Client: The target is a PqqD family protein from an uncultured Sphingomonas species.

Target sequence: MRISEDTLFARATSLLEAEVDDELVALDVKLGKCFGFNPVATSTWKLLAQTRSFAELRRELMEEYEVNAERCTEELAALLHELVETGLAEQVEAAADAR

Starting nanobody: EVQLVESGGGLVQAGDSLRLSCTASGRIPSGYSMAWFRQAPGKEREFVSVISLSGGGTDYADSVRGRFSISADSAKNTVYLQMNSLKPEDTAVYYCAVRQKSTGLLRRDPDDYDHWGQGTQVTVSS

Computed backbone of the complex, before any changes:
């Protein structure tokens, strides 16, 4: 999976979610799997209530957390890759179709 | 490679406390999470608790939330499960498991875990 600044991400549509004691838990209804979210993953998930680019997500997380752009880029890319790999999120149309 | 050794199981009475340990040997790259699962005879393995060793965060099965506490000592490559207010239904073999490439997602499915320990028996008598 390739991620660039303009790569778009959105939530998958087959999920249920709940907060328990300020922790986010997601249930994939189709597969019957549950996932927990740490605070950064929770913030990212909330931002994905709308389709967002990688750059938008990074900008918002850097405003919320005191982290440099290099570290945020690495950690956010890894998180998004896992969200897509697990089916919790989707990569929406790659910008690289131009050539 | 990673090898996991559990310890601390035993026979206790209902209401007692017990502390399990899981020590990982070998390379522990950043991004690991370690979890406890349990299996009673004739039942499927059941998620108990997980802790991220890189980004923090913990998760617990509803049946143990508030009674069990997971913690880590990264200097010793060891994860602990403190089990308080034990009940007979907590009787099971407890397994430690580890998953690489952990980020902010905490996994409850045993199939998502890469390496497993041999288990330690916990028996809670009424």
């Amino acid at each position: 999976m390739r991620i660039s600044e303009d790569t778009l991400f959105a939530r998958a549509t087959s999920l249920l979610e709940a907060e328990v004691d300020d922790e986010l838990v997601a249930l994939d209804v189709k597969l019957g799997k549950c996932f927990g979210f740490n605070p950064v993953a929770t913030s990212t998930w909330k931002l994905l209530a709308q389709t967002r680019s990688f750059a938008e997500l990074r900008r918002e997380l850097m405003e919320e957390y005191e982290v440099n752009a290099e570290r945020c880029t690495e950690e956010l890319a890894a998180l998004l890759h896992e969200l897509v790999e697990t089916g919790l999120a989707e990569q929406v149309e790659a910008a690289a179709d131009a050539r | 490679e990673v090898q996991l050794v559990e310890s601390g199981g035993g026979l206790v009475q209902a209401g007692d406390s017990l502390r399990l340990s899981c020590t990982a040997s070998g390379r522990i790259p950043s991004g690991y999470s370690m979890a406890w699962f349990r299996q009673a005879p004739g039942k499927e393995r059941e998620f108990v608790s997980v802790i991220s060793l890189s980004g923090g965060g913990t998760d617990y099965a509803d049946s143990v939330r508030g009674r069990f506490s997971i913690s880590a000592d990264s200097a010793k490559n060891t994860v602990y499960l403190q089990m308080n207010s034990l009940k007979p239904e907590d009787t099971a073999v407890y397994y430690c498991a580890v998953r690489q490439k952990s980020t902010g997602l905490l996994r409850r499915d045993p199939d998502d875990y890469d390496h497993w320990g041999q288990g330690t028996q916990v028996t809670v008598s009424s």

Consultant: All structures and binding effects here are computed predictions, not laboratory measurements.

Client: Numbering sequentially along each chain, what's the binding outcome of the nanobody's Asp109 to Arg, in CDR3?

Consultant: A predicted reduction. The swap reverses a charge, but neither the starting design nor this variant has a reliable placement on the target, so contacts can't explain it.

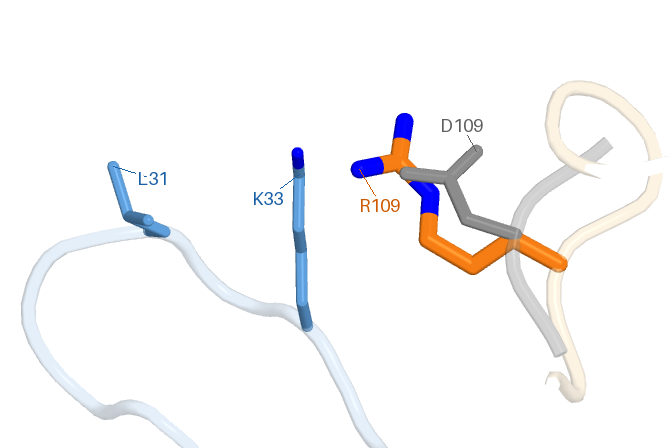
Asp109 to Arg, with the old side chain gray, the new one orange, and target residues Leu31 and Lys33 blue. Here and below, any dashes link polar atoms that lie close in one sampled model; the discussion ignores those that don't recur across predictions.

Client: Is binding preserved, improved or reduced following Leu105 to Trp, also in CDR3?

Consultant: Reduced, in the prediction. Tryptophan is much bulkier than leucine, but with the complex still uncertain, I can't point to a clash.

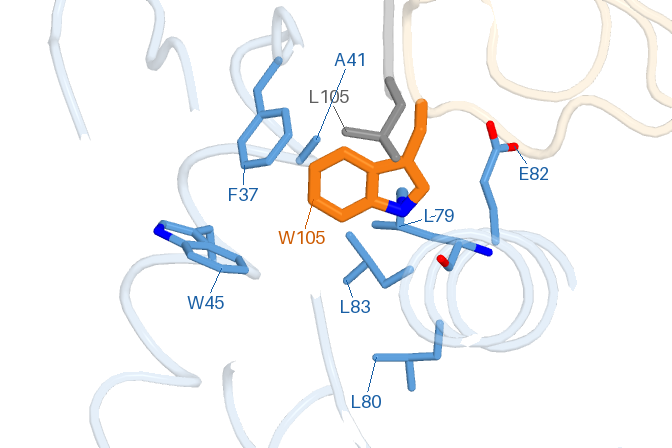
Leu105 to Trp, with target residues including Phe37, Leu79 and Leu83.

Client: Predict the effect of Leu106 to Asn, next door, on complex formation.

Consultant: It's predicted to be disfavoured. A hydrophobic side chain becomes a polar amide, and there is still no dependable interface to interpret.

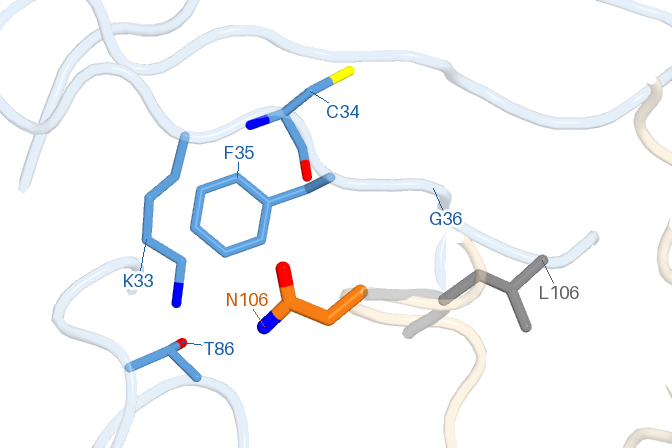
Leu106 to Asn, with target residues including Cys34, Phe35 and Gly36.

Client: Does Leu105 to Phe undermine the starting design?

Consultant: Yes, it's expected to weaken binding. Phenylalanine keeps the position hydrophobic with a flat, rigid ring, but the placement stays unresolved.

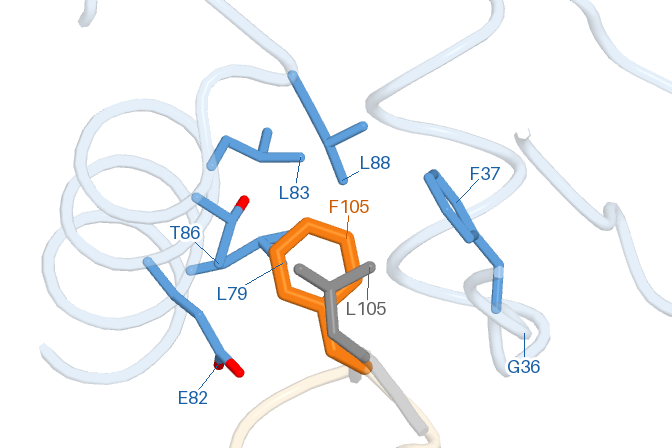
Leu105 to Phe, with target residues including Phe37, Leu83 and Leu88.

Client: Give me a call on Leu105 to Tyr: keep, cut or indifferent?

Consultant: Cut; predicted binding worsens, again without trustworthy contacts. All three aromatics fall behind leucine, which hints that its smaller, branched shape fits better. The starting design remains the best design so far.

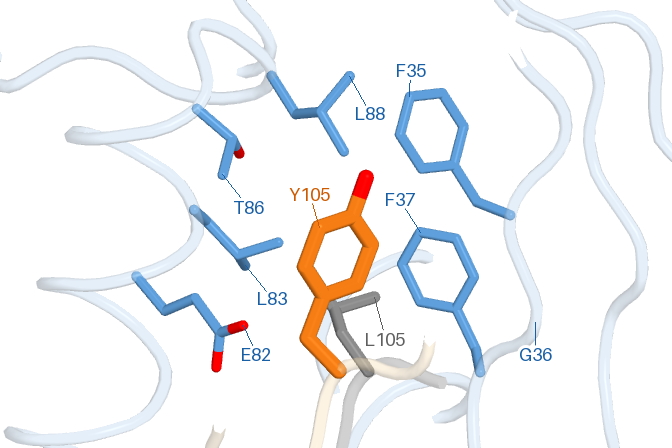
Leu105 to Tyr, with target residues including Phe35, Phe37 and Leu83.

Client: What's the binding outcome of Gly55 to Phe, in CDR2?

Consultant: A large predicted improvement, and the nanobody now settles into a definite position. Phe55 lies against Glu75 on a target helix, and its backbone hydrogen-bonds to the target's loop residue Asn38. Glycine is flexible and has no side chain, so phenylalanine may both steady CDR2 and supply packing surface. This becomes the best design so far.

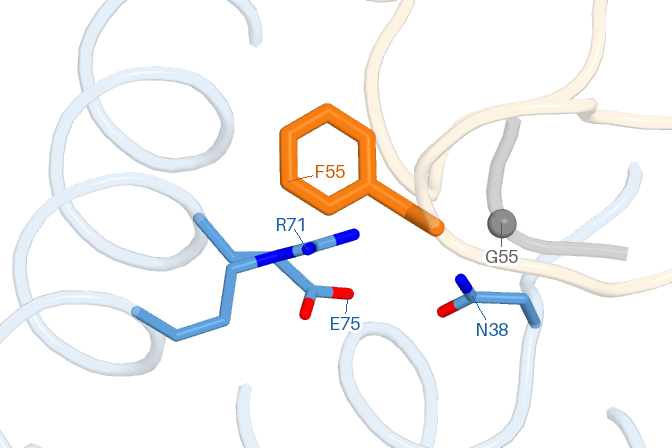
Gly55 to Phe, with target residues Asn38, Arg71 and Glu75.

Client: Is binding preserved, improved or reduced by Asp59 to Ile, also in CDR2?

Consultant: Sharply reduced, as modelled. Asp59 only grazes Val25 and Gly36 on the target's strands, yet with isoleucine the complex loses its defined arrangement. Such light contacts don't explain so large an effect.

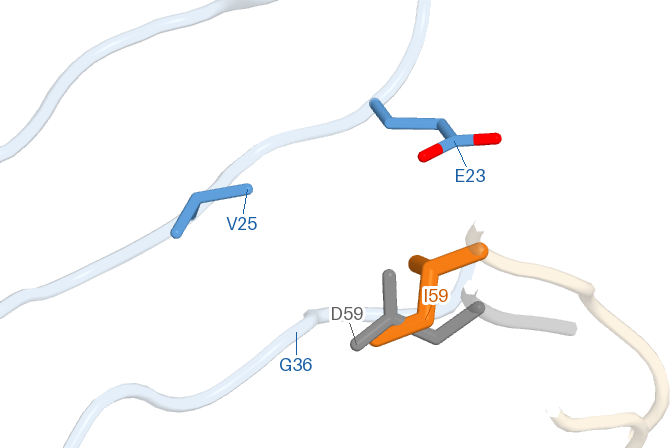
Asp59 to Ile, with target residues Glu23, Val25 and Gly36.

Client: What do you predict for complex formation with Phe55 to Ile?

Consultant: It's predicted to be essentially unaffected. Ile55 still rests on the target's Glu75, though its backbone hydrogen bond to Asn38 is gone. Apparently neither that bond nor an aromatic ring is indispensable. With nothing gained, Phe55 stays.

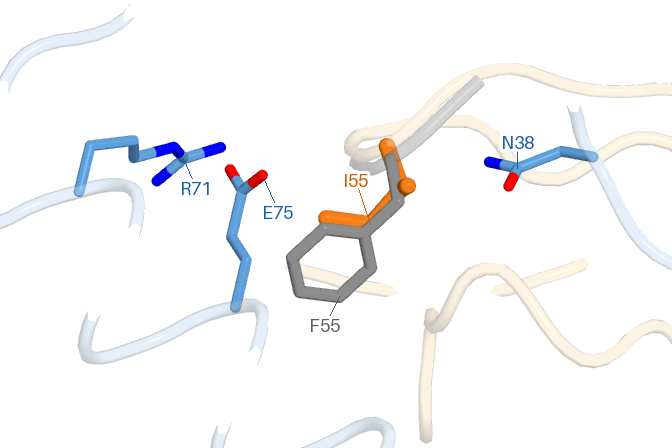
Phe55 to Ile, with target residues Asn38, Arg71 and Glu75.

Client: Does Phe55 to Leu undermine the best design so far?

Consultant: Yes, predicted binding falls. Like isoleucine, leucine keeps the contact with the target's Glu75 and gives up the bond to Asn38. Here, though, the nanobody's Gly56 also loses its backbone hydrogen bond to Asn38. That may be what separates the two isomers, and a new salt bridge from the nanobody's Lys101 to the target's Glu85 doesn't compensate.

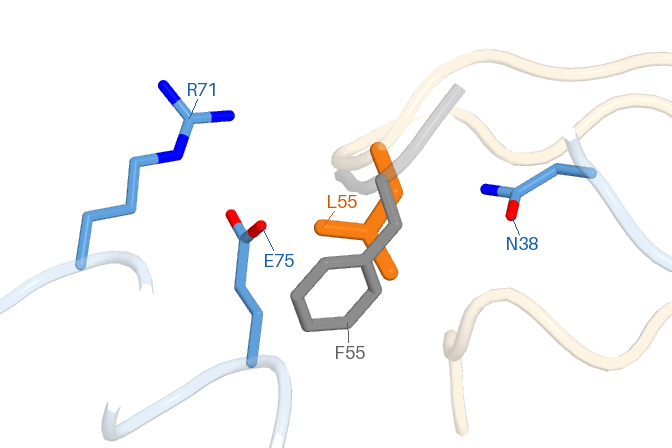
Phe55 to Leu, with target residues Asn38, Arg71 and Glu75.

Client: Keep, cut or indifferent on Thr103 to Ser, in CDR3?

Consultant: Keep; predicted binding improves. Threonine sits against the target's helical Ala78, Leu79 and Glu82, and hydrogen-bonds to Glu82. Serine retains all that and adds a backbone hydrogen bond to Glu82, while the nanobody's Phe55 now reaches Ala78. Shedding a methyl group plausibly lets the loops nestle closer. The best design so far now carries Phe55 and Ser103.

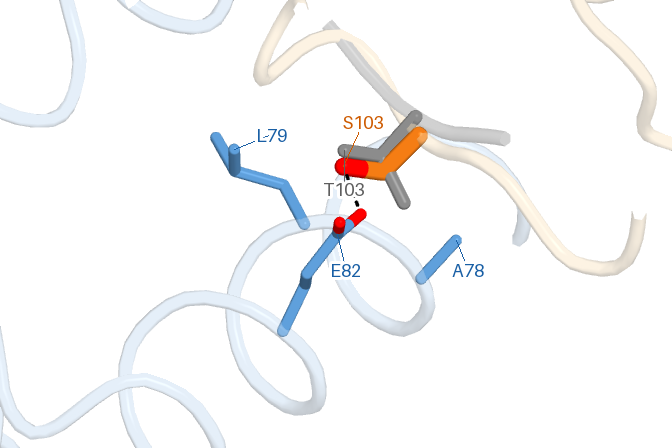
Thr103 to Ser, with target residues Ala78, Leu79 and Glu82.

Client: With Ser103 in place, what's the outcome of Asp59 to Ile?

Consultant: A large predicted reduction again. Asp59 now rests against the target's Gly36, and isoleucine leaves no credible bound arrangement. Perhaps the position needs a polar or less bulky side chain, but the contacts don't settle it.

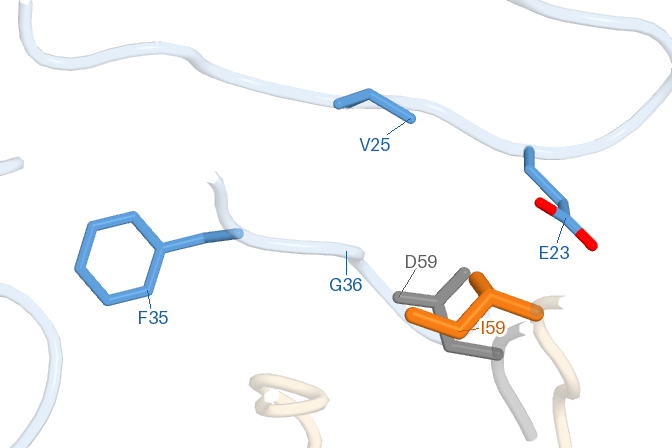
Asp59 to Ile, with target residues Glu23, Val25, Phe35 and Gly36.

Client: Is binding preserved, improved or reduced following Phe55 to Lys?

Consultant: Greatly reduced, by prediction. Phenylalanine spreads across the target's Arg71, Glu74, Glu75 and Ala78. Lysine trades that packing and the bond to Asn38 for a salt bridge with Glu75. The nanobody's Ser54 and Gly56 also lose their backbone hydrogen bonds, to Arg71 and Asn38 respectively. New hydrogen bonds, from its Thr58 to Glu23 and Ser103 to Ala78, don't make up for it. Despite the glutamates, this patch seems to reward covering their nonpolar stems more than pairing with their charges.

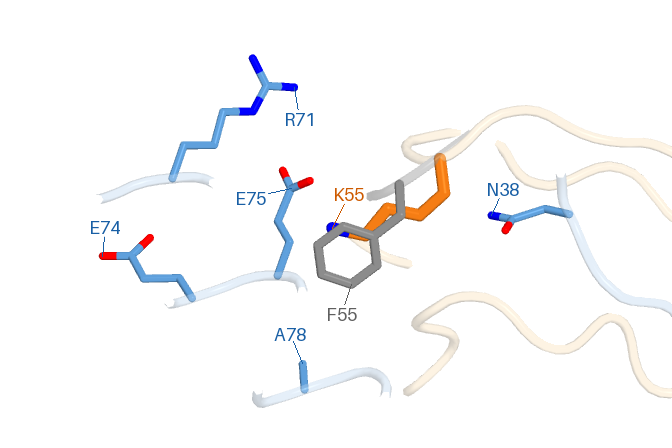
Phe55 to Lys, with target residues including Arg71, Glu74, Glu75 and Ala78.

Client: How would Arg108 to His, in CDR3, affect complex formation?

Consultant: It's predicted to leave it about the same. Arginine leans on the target's Cys34, and histidine adds Phe35. Meanwhile the nanobody loses Arg65's contact with Val20, Ser103's backbone bond to Glu82, and Asp112's salt bridge with Lys33. Gains and losses may cancel, so Arg108 stays.

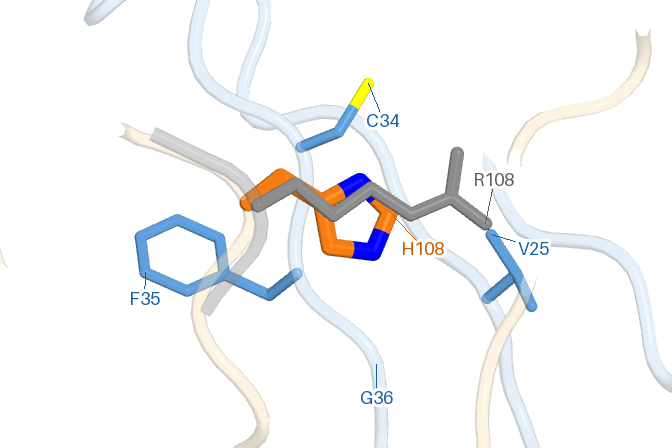
Arg108 to His, with target residues Val25, Cys34, Phe35 and Gly36.

Client: Does Phe55 to Leu undermine the design now that it has Ser103?

Consultant: Yes, binding is expected to weaken here too. Of the ring's helix contacts, leucine keeps only Glu75. The backbone bonds from nanobody positions 55 and 56 to Asn38 disappear, as does Ser103's to Glu82. The Lys101 bridge to the target's Glu85 reappears, but seems to be outweighed.

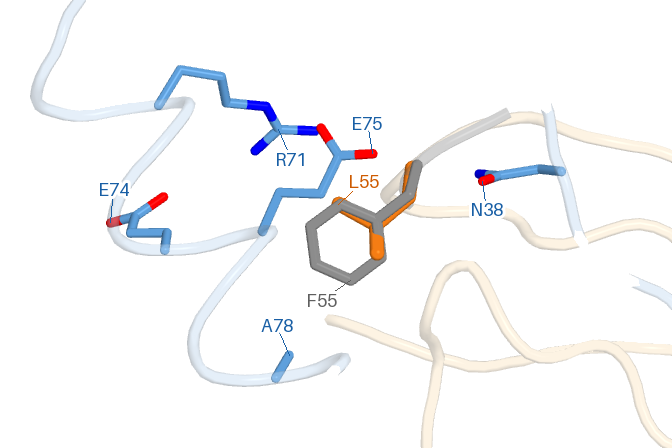
Phe55 to Leu, with target residues including Asn38, Glu75 and Ala78.

Client: Your call on Ser103 to Trp: keep, cut or indifferent?

Consultant: Cut; predicted binding worsens drastically. Serine fits against the target's Ala78, Leu79 and Glu82, hydrogen-bonding to the last. With tryptophan, no convincing complex forms, probably because there is too little room beside the helix.

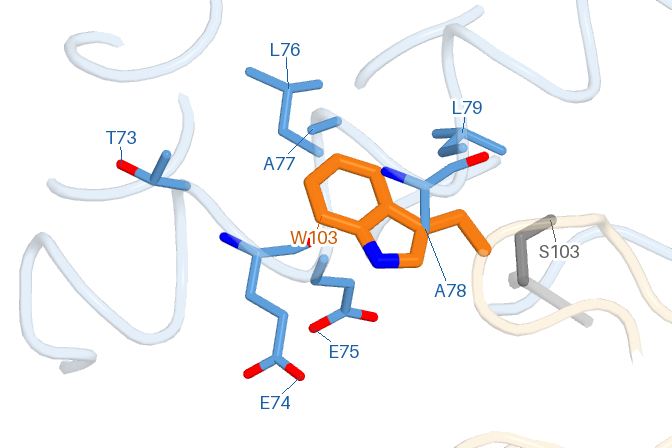
Ser103 to Trp, laid onto the earlier design's pose, with target residues including Glu75, Ala78 and Leu79.

Client: What's the binding outcome of Asp109 to Gln?

Consultant: No meaningful shift is predicted. Aspartate forms a salt bridge with the target's Lys33, whereas neutral glutamine only brushes Lys33 and Cys34. The nanobody's Asp112 loses its bridge to Lys33 too, so these pairings seem to contribute little. Asp109 stays.

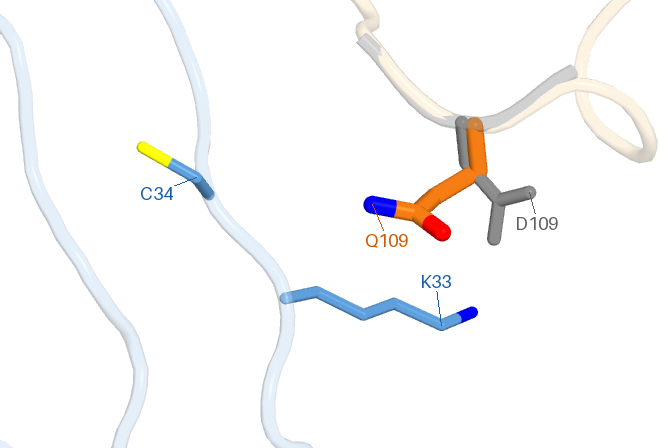
Asp109 to Gln, with target residues Lys33 and Cys34.

Client: Is binding preserved, improved or reduced with Phe55 to Trp?

Consultant: Heavily reduced, in the model. Phenylalanine's fit along the target's helix gives way to a complex with no dependable placement. The larger double ring may simply not fit, so hydrophobic character alone isn't enough.

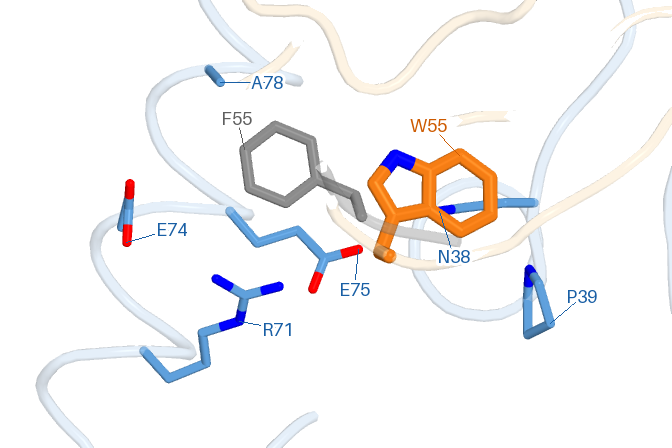
Phe55 to Trp, laid onto the earlier design's pose, with target residues including Asn38, Arg71 and Glu75.

Client: Predict the effect of Ser102 to Asp, in CDR3, on complex formation.

Consultant: It's predicted to be favoured. Serine only skims the target's Ala78 and Glu82, and aspartate just Ala78, so any benefit is probably indirect. The nanobody's Lys101 gains the salt bridge to Glu85, while Phe55 loses its bond to Asn38 and Ser103 its hydrogen bonds to Glu82. Aspartate may reposition the loop, but the contacts don't fully explain the gain. Asp102 joins Phe55 and Ser103 in the best design so far.

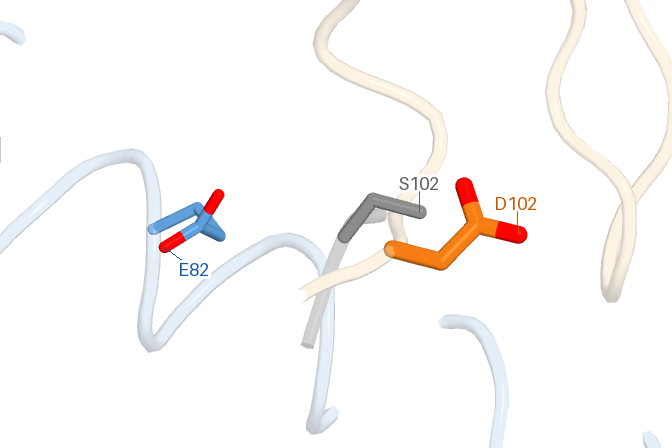
Ser102 to Asp, with target residue Glu82.

Client: Does Ser103 to Tyr undermine that design?

Consultant: Yes, severely, according to the prediction. Serine packs against the target's Ala78 and Glu82. Tyrosine keeps Ala78 and makes backbone hydrogen bonds to Asn38 and Glu82, while the nanobody's Gly104 gains a bond to Glu82 and Leu105 reaches Thr86. But its Arg99 loses a salt bridge to Glu82, Ser54 its bond to Arg71, and Phe55 its contact with Ala78. Asp102 also ends up near the like-charged Glu82. The large ring seems to disturb both loops.

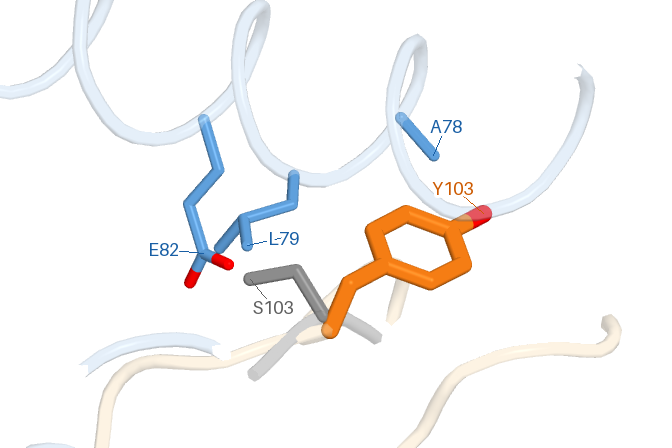
Ser103 to Tyr, with target residues Ala78, Leu79 and Glu82.

Client: Which design comes out best overall?

Consultant: The one carrying Gly55 to Phe, Ser102 to Asp and Thr103 to Ser. It has a well-defined modelled interface and is predicted to bind far better than the start.

Final sequence: EVQLVESGGGLVQAGDSLRLSCTASGRIPSGYSMAWFRQAPGKEREFVSVISLSFGGTDYADSVRGRFSISADSAKNTVYLQMNSLKPEDTAVYYCAVRQKDSGLLRRDPDDYDHWGQGTQVTVSS

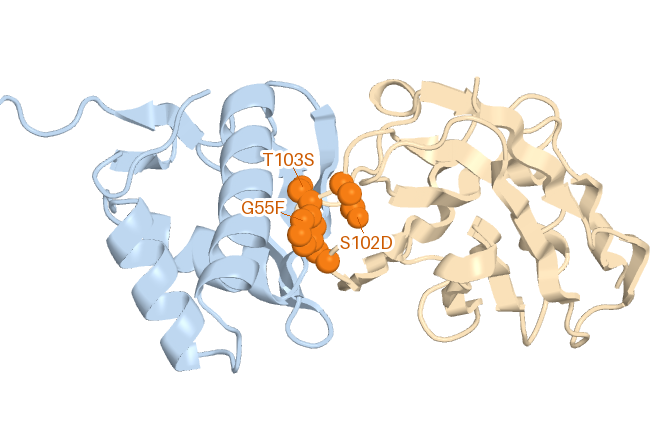
The whole final complex, with the target pale blue, the nanobody pale orange, and side chains that differ from the start as orange spheres.

Client: So what does this target want from a binder?

Consultant: In CDR2, the predictions favour a hydrophobic side chain of the right shape at 55, covering the target's helix from Arg71 to Ala78. Phenylalanine does this, and isoleucine keeps pace in the one setting tried. On either side, the backbones of Ser54 and Gly56 bond to the target's Arg71 and Asn38.

In CDR3, they favour small serine at 103, aspartate at 102 and leucine at 105. In the final model, Leu105 sits among the target's Phe35, Phe37, Glu82, Leu83 and Leu88, which may explain why larger aromatics fare worse. Its neighbours Gly104 and Leu106 pair backbone to backbone with the target's Asn38 and Gly36. Positive side chains meet the acidic helix, with Arg99 and Arg107 bridging to Glu82 and Lys101 to Glu85, though no swap tests them directly. Positions 108 and 109 look more forgiving, accepting histidine and glutamine respectively.

The predictions argue against leucine, lysine or tryptophan at 55, isoleucine at 59, and large rings at 103. Less securely, since those complexes are unresolved, they disfavour aromatics at 105, asparagine at 106 and arginine at 109. Overall, they favour a snug fit that preserves neighbouring contacts over extra bulk or an isolated salt bridge.